Substitutions in a minibinder against a Coprococcus DUF3846 protein

A tryptophan set between a glycine and a proline marks a surface loop of the target, a DUF3846 domain-containing protein from Coprococcus. Nearby lie two leucines, an isoleucine and several charged side chains. A helical minibinder of 90 residues is modelled against this site. All structures and changes in binding described here come from computation, and no measurement has confirmed them.

Target sequence: MKTVKVTPDDLVSVIDVNFDSQYALKKAVGGQLKTVRTRTLYNMFKMPVVMLTDKDGLLKNKEINRLGSYFFDVDRHGWPIVGDIVFAVDTGEEIEAPEDAEGLRTLLKLQFPYLEENE

Starting binder sequence: SVEDELDEKIREALVAVNAANAWLELLIGDPTEAYLKGFLKGEKRAAKKLKELIKFIKEKEVDTEKAKKAEKDLKKKLKKIREEYKAFLQ

Here is the predicted structure of the unmutated complex.
């Protein structure tokens, strides 16, 4: 199963993650899982795209994630997004890999030209 | 226990201070009204949590090296955040 990761260094990559494994998902974000749902993500992708992050990232003083913090709904004025982010799809019953990870990466790079590919 | 409550107060203050710093980094890099509001709210929450920690230490007469270090380090971090914000406003 493939999805997209974006790091605090603005590096975007397609990664292979077993979405049926909580251990694999936790390893991909580098900590306990937190699911971030925002109106901005839905409006941009017209689907229930969410970000997976480290639940304890702020406690660990992880670096700010510029892309993740942009997607955060400014009207809510919540906590900033820090550390790595991993994109997923929320079907309402479970969190799944996106159908087209390469397409998702392409759309992100188009909308956010500052993102660089991590080869 | 008093020790468990101390740990929770330290955790809460540290999270709030780190969040305020993260908001400041966003604001400095991209000065939008949304990030300014995020920083101001975050700084206020950090100040509140630090005050609650200091009050707890005083009222419970906590005299441990952990408590002394936490108070000192968090005060220093919040002071630095405020100084960076003032410099940004110049």
């Amino acid at each position: 199963m493939k999805t997209v990761k974006v790091t605090p260094d603005d590096l975007v990559s397609v990664i292979d993650v077993n979405f049926d494994s909580q251990y694999a998902l936790k390893k991909a974000v580098g900590g306990q899982l937190k699911t971030v749902r925002t109106r901005t993500l839905y409006n941009m992708f017209k689907m229930p795209v969410v970000m997976l992050t480290d639940k304890d990232g702020l406690l660990k003083n992880k670096e700010i994630n510029r892309l993740g913090s942009y997607f955060f709904d400014v009207d809510r004025h919540g906590w900033p997004i820090v550390g790595d982010i991993v994109f997923a799809v929320d079907t309402g019953e479970e969190i799944e890999a996106p159908e087209d990870a390469e397409g998702l990466r392409t759309l992100l790079k188009l909308q956010f030209p500052y993102l660089e590919e991590n080869e | 226990s008093v020790e468990d409550e101390l740990d929770e107060k330290i955790r809460e203050a540290l999270v709030a201070v780190n969040a305020a710093n993260a908001w400041l980094e966003l604001l400095i890099g991209d000065p939008t009204e949304a990030y300014l509001k995020g920083f101001l709210k975050g700084e206020k929450r950090a100040a509140k949590k630090l005050k609650e920690l200091i009050k707890f230490i005083k009222e419970k007469e906590v005299d441990t090296e952990k408590a002394k270090k936490a108070e000192k380090d968090l005060k220093k971090k919040l002071k630095k955040i405020r100084e960076e914000y003032k410099a940004f406003l110049q």

At the outset, the binder's first helix makes most of the contacts. Its R11 forms a salt bridge with target D56, and L14, V15 and N18 lie along the target stretch from L58 to N61. Binder A19 and W23 meet target W79 and P80, while A22 and L26 rest against target I64. From the second helix, binder R45 also reaches target W79. Each design is compared with the baseline, the best design up to that point, and every substitution is in the binder.

1. What happens when E25W in the first helix is combined with L36E in the second? The modelled interface improves greatly, and this design becomes the baseline with both substitutions. The contacts do not explain the gain. W25 only grazes target I64, as the glutamate did, and position 36 has no lasting contact with the target as either leucine or glutamate. Since the two arrive together, this comparison cannot assign the credit.

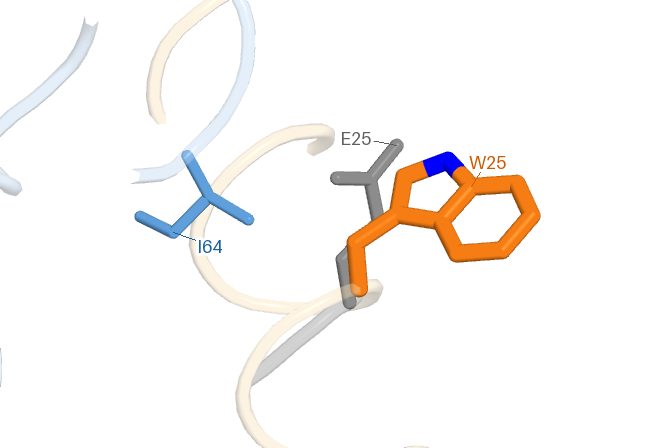
E25W is shown beside target I64, with the old side chain in gray, the new one in orange and the target's residues in blue. Throughout, dashed lines are the polar contacts of just the one model drawn; the discussion ignores those that don't recur across predictions.

2. How does the binder respond to L26F in the first helix together with K41R in the second? It is predicted to bind far worse, and the baseline stands. L26 lies against target I64 and R66, whereas K41 has no persistent partner. After the change, the binder cannot be placed on the target with confidence. A rigid aromatic ring may fit poorly where leucine sat, although a contribution from K41R cannot be excluded.

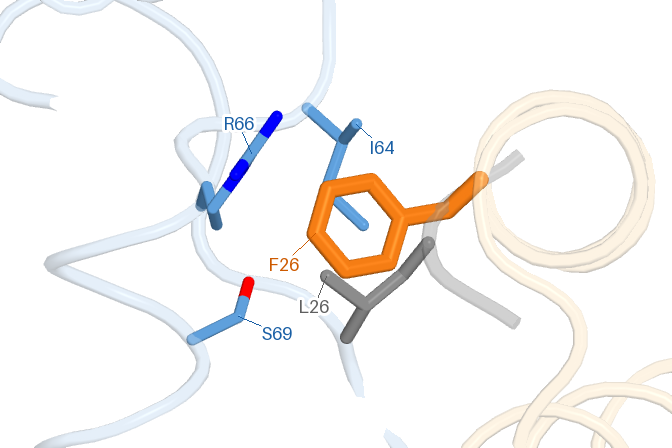
L26F is shown with target I64, R66 and S69.

3. What comes of exchanging two second-helix residues at once, Y35L and R45Y? The pair is computed to be strongly unfavorable and is dropped. Y35 brushes target Y70, and the shorter leucine keeps no regular contact. At position 45, tyrosine lies against target W79 just as arginine did. Losing a positive charge beside an aromatic ring could matter, but these modest contact changes reveal neither which substitution is responsible nor why the loss is so large.

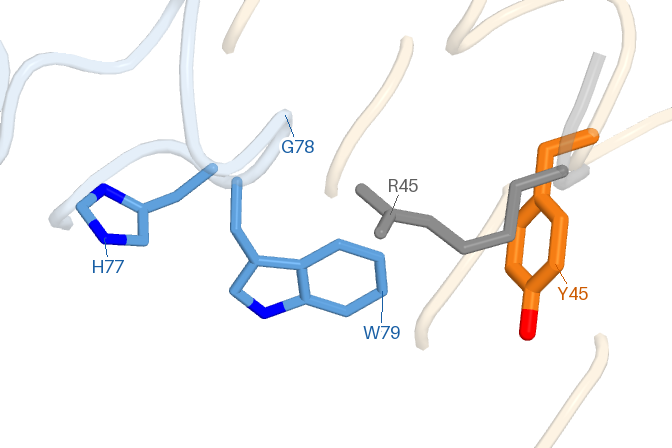
R45Y is shown with target H77, G78 and W79.

4. What is the effect of trimming two first-helix side chains with N18A and L26A? The design underperforms badly in silico, so neither is kept. N18 hydrogen-bonds to the backbone of target L58 and touches N61, while A18 merely touches L58. A26 retains target I64 but no longer reaches R66. Binder L14, V15 and A22 also lose contact with target L59, L58 and I64, respectively. New interactions appear, including a salt bridge from binder D30 to target R66, but they apparently cannot offset a looser first helix. Either alanine, or both, could be the cause.

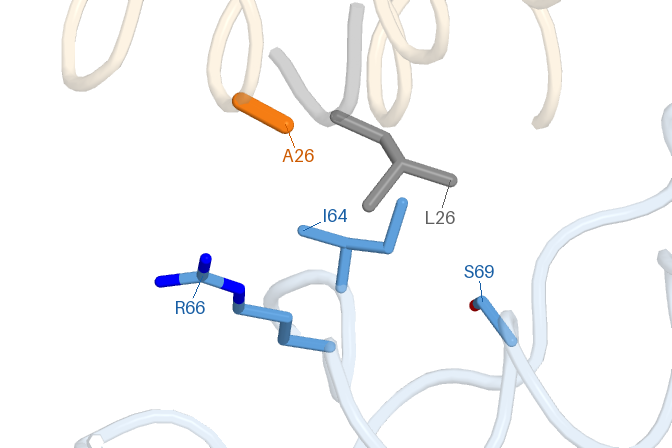
L26A is shown with target I64, R66 and S69.

5. What does L26S do on its own? It is predicted to diminish binding sharply, and leucine stays. The baseline's contacts from L26 to target I64 and R66 give way to a model with no reliable binding position. Serine is small and polar, so it probably cannot cover the isoleucine and the hydrocarbon portion of the arginine as leucine does. This design shows that a change at position 26 alone is enough to unsettle the modelled complex.

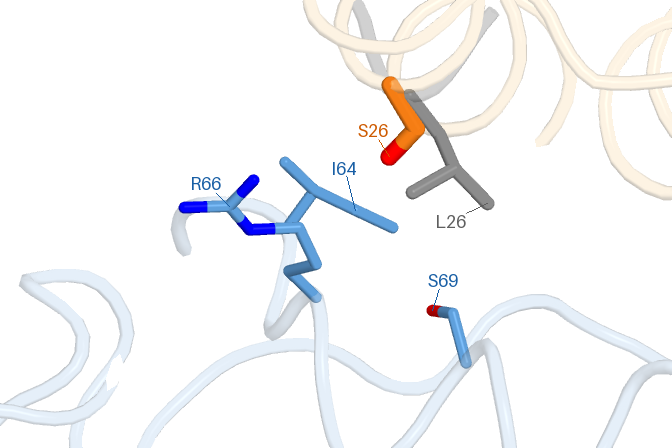
L26S, laid onto the earlier design's pose, is shown with target I64, R66 and S69.

6. How does Y35E, in the second helix, affect the complex? The design is predicted to bind better and becomes the baseline. In place of tyrosine's glancing contact with target Y70, E35 lies against target R66 and forms a salt bridge with it. Binder D30 gains a backbone hydrogen bond with the same arginine, and binder W23 and K37 pick up target I64 and D75, although A22 loses target I64 and P80. The likely benefit is charge pairing, which neither tyrosine nor the leucine of design 3 can offer.

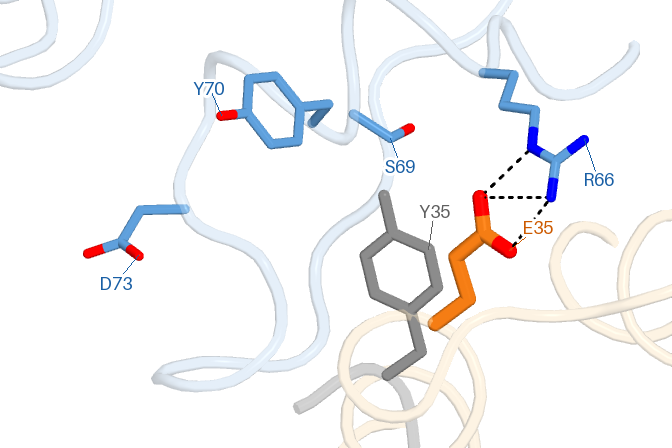
Y35E is shown with target R66, S69, Y70 and D73.

7. Where does L26Q lead? The modelled interface deteriorates, and the baseline is unchanged. Glutamine reaches both target I64 and R66, just as leucine does. Elsewhere the contacts shuffle: binder A22 regains target I64, for example, while the backbone hydrogen bond between binder D30 and target R66 disappears. A polar amide is presumably a poorer neighbor for isoleucine than a branched hydrocarbon is. Taken with the serine, alanine and phenylalanine designs, this suggests that position 26 needs both the size and the nonpolar character of leucine.

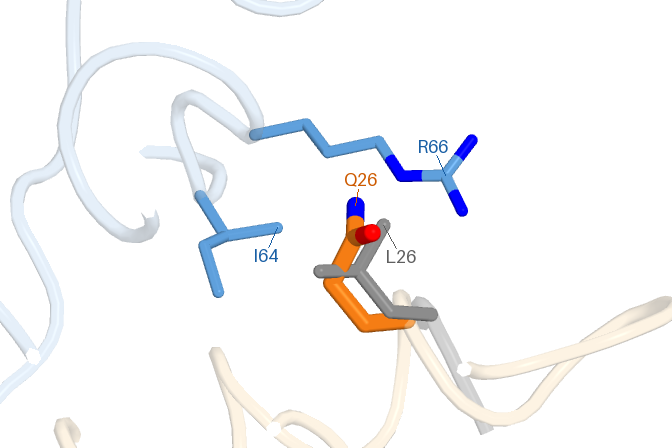
L26Q is shown with target I64 and R66.

8. What follows from G42P within the second helix? The substitution is computed to be highly unfavorable and is discarded. G42 makes only a faint contact with target G78, yet with proline the binder has no convincing placement. Proline lacks the backbone NH needed for helical hydrogen bonding, and its ring adds bulk where glycine has none. It may therefore distort the helix, crowd the target loop, or do both.

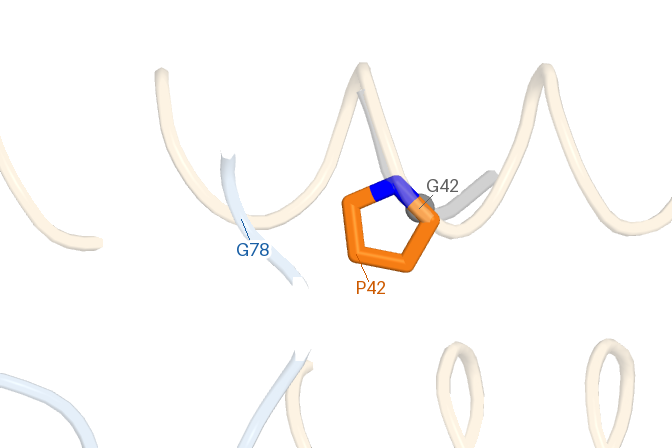
G42P is shown with target G78.

9. What happens when W25E restores the starting residue at this first-helix position? The design outperforms the baseline in silico and replaces it. Where tryptophan only skimmed target I64, E25 now lies against E63 and I64 and hydrogen-bonds to the I64 backbone. Binder A22 also recovers its contact with that isoleucine. A flexible polar side chain seems to suit this spot in the present design, though the starting glutamate made no such bond. The result points to L36E as the probable source of the gain in design 1, but that substitution is never tested alone.

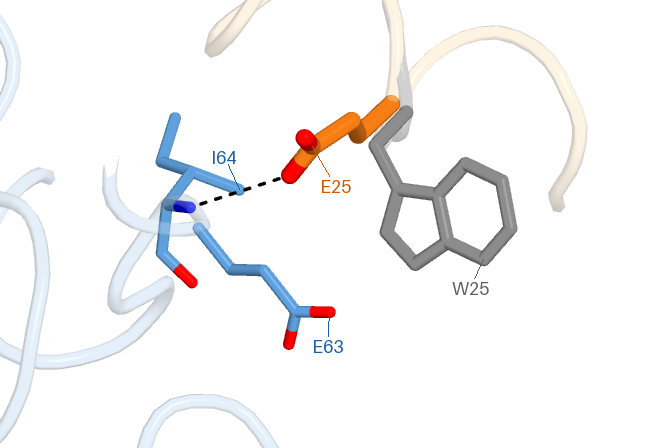
W25E is shown with target E63 and I64.

10. How does the first helix fare with W23L? The binder is predicted to bind worse, so tryptophan is retained. W23 touches target I64, S69, D73, G78, W79 and P80, and it hydrogen-bonds to the G78 backbone. Leucine keeps only W79 and P80. Binder A22 gains target P80, but D30 loses its bond with target R66 and K41 loses target H77. Hydrophobicity alone appears insufficient here: the broad indole ring spans several parts of the site and carries a hydrogen-bond donor that leucine lacks.

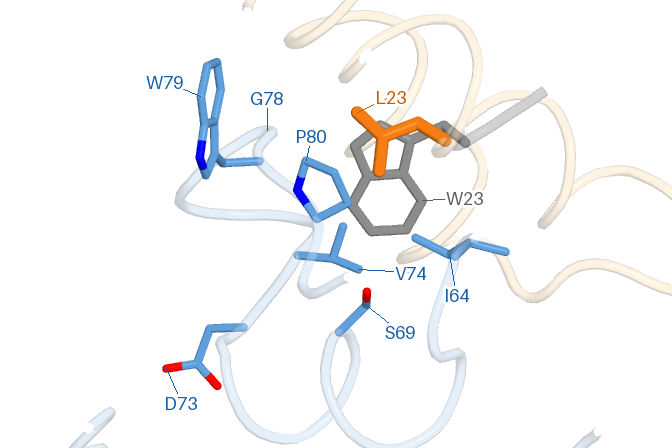
W23L is shown with target I64, S69, D73, V74, G78, W79 and P80.

11. What results from pairing A19V in the first helix with D30Q in the loop that follows it? The design falls far short of the baseline in silico and is set aside. A19 nestles against target L58, W79 and P80, and D30 shares a backbone hydrogen bond with target R66. With both replaced, no trustworthy arrangement of the complex emerges. Valine may be too bulky for the alanine's space, and glutamine may alter the loop, but their effects cannot be separated.

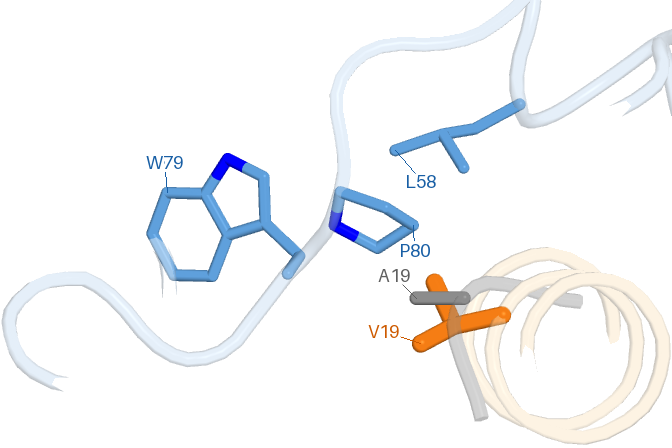
A19V is shown with target L58, W79 and P80.

12. What does A19R do as a single substitution? It is predicted to diminish binding severely, and alanine remains. Again the contacts with target L58, W79 and P80 are replaced by an uncertain placement of the whole binder. Arginine brings length and charge into a largely nonpolar spot occupied by a methyl group. A simple inference that also fits the valine design is that position 19 has little spare room.

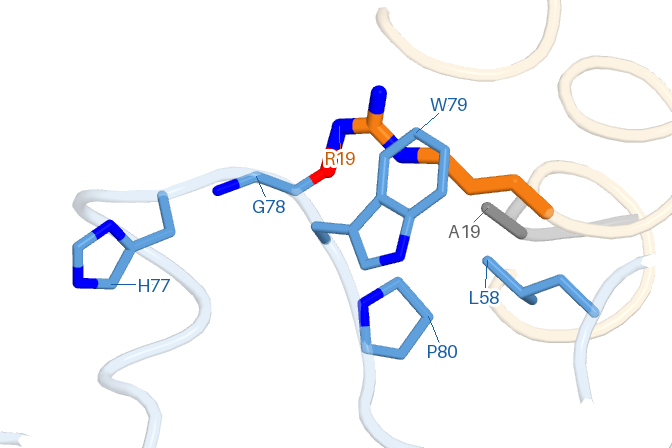
A19R is shown with target L58, H77, G78, W79 and P80.

13. What is the consequence of K41N in the second helix? It is computed to be unfavorable and is not carried forward. In the current baseline, K41 extends along target H77 and G78, whereas asparagine touches only H77. The shorter side chain probably covers less of the loop. Length may not be the whole story, since arginine belongs to the poorly performing design 2, though it is accompanied there by L26F.

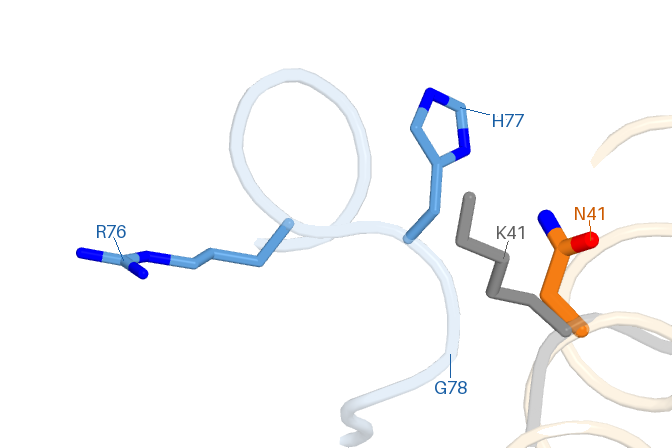
K41N is shown with target R76, H77 and G78.

14. How does A34V, near the start of the second helix, change matters? The modelled interface deteriorates markedly, and the baseline holds. A34 scarcely reaches target D73, while valine makes contact with target V74. Binder A22 gains target P80, but K41 loses target H77. The added bulk may nudge the helix away from the loop, and a side chain branched so near the backbone suits a helix less well than alanine. The contacts alone do not account for so large a loss.

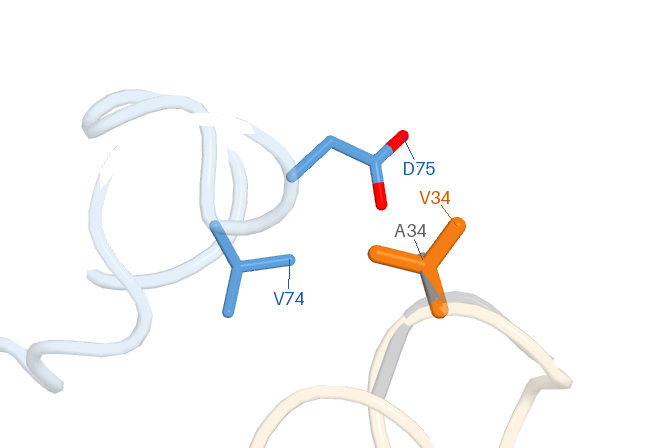
A34V is shown with target V74 and D75.

15. What does R45Y do without an accompanying substitution? The design is predicted to bind worse, so arginine stays. R45 both lies against target W79 and, in this baseline, hydrogen-bonds to the backbone of target H77. Tyrosine preserves the first interaction and loses the second. Arginine's ability to donate hydrogen bonds while holding a positive charge near the aromatic ring plausibly explains the preference. R45Y may thus have contributed to the loss in design 3, although the baselines differ.

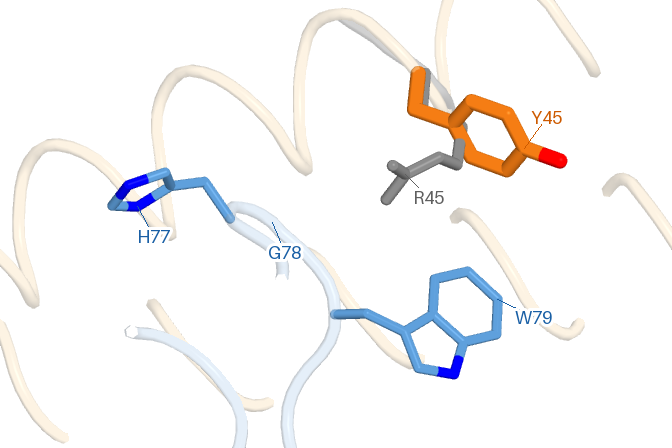
R45Y is shown with target H77, G78 and W79.

16. What comes of A22V in the first helix? It is computed to be very unfavorable and is not adopted. Alanine touches target I64, and valine extends this to P80 and V82, but the backbone hydrogen bond between binder D30 and target R66 is lost. Additional hydrophobic contact evidently need not mean a better fit. Valine may act as a wedge that keeps the helix from settling closely on the target.

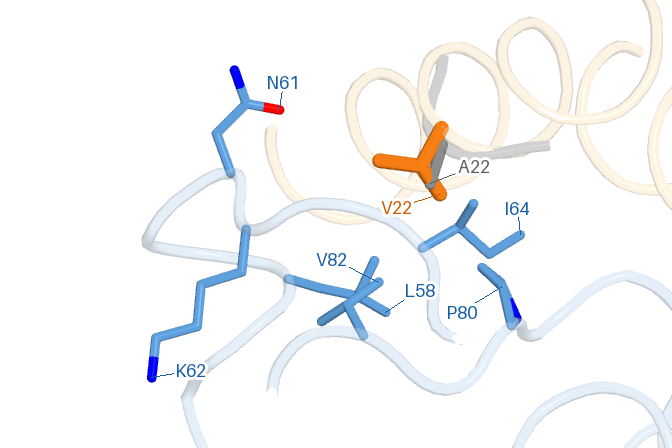
A22V is shown with target L58, N61, K62, I64, P80 and V82.

The best design overall is design 9, which is predicted to bind far better than the starting binder. It differs from the start only by Y35E and L36E, since position 25 has returned to glutamate. Its interface is modelled with confidence, although binder K37 sits near the like charge of target R76.

Final binder sequence: SVEDELDEKIREALVAVNAANAWLELLIGDPTEAEEKGFLKGEKRAAKKLKELIKFIKEKEVDTEKAKKAEKDLKKKLKKIREEYKAFLQ

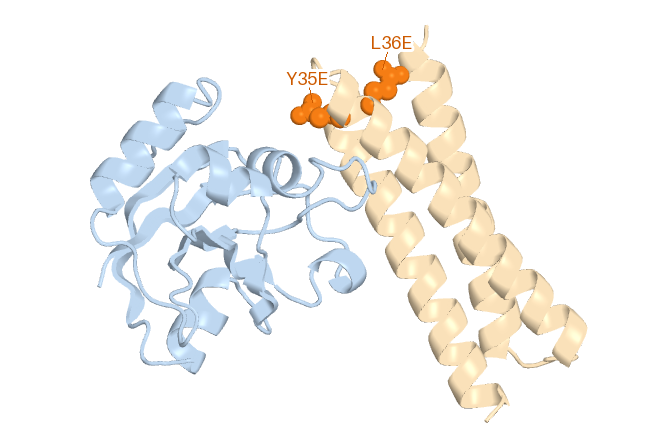
The whole final complex is shown with the target in pale blue, the binder in pale orange and the side chains that differ from the start as orange spheres.

The predictions favor a binder whose first helix lies closely across target L58, L59, I64, W79 and P80. They favor alanine at binder positions 19 and 22, tryptophan at 23 for its broad contact and its bond to target G78, and leucine at 26 against target I64 and R66. Binder L14, V15 and N18 continue the interface along target L58 to N61, though none is tested individually.

Around this center, the models prefer polar side chains with suitable partners: binder E25 at the backbone of target I64, E35 paired with target R66, and K41 and R45 along the target loop from H77 to W79. Glutamate at binder position 36 also appears helpful, for reasons the contacts leave open. The predictions argue against added bulk at binder positions 19, 22 and 34, smaller or polar replacements for L26, shrinking W23 or K41, tyrosine at 45, and proline in place of G42.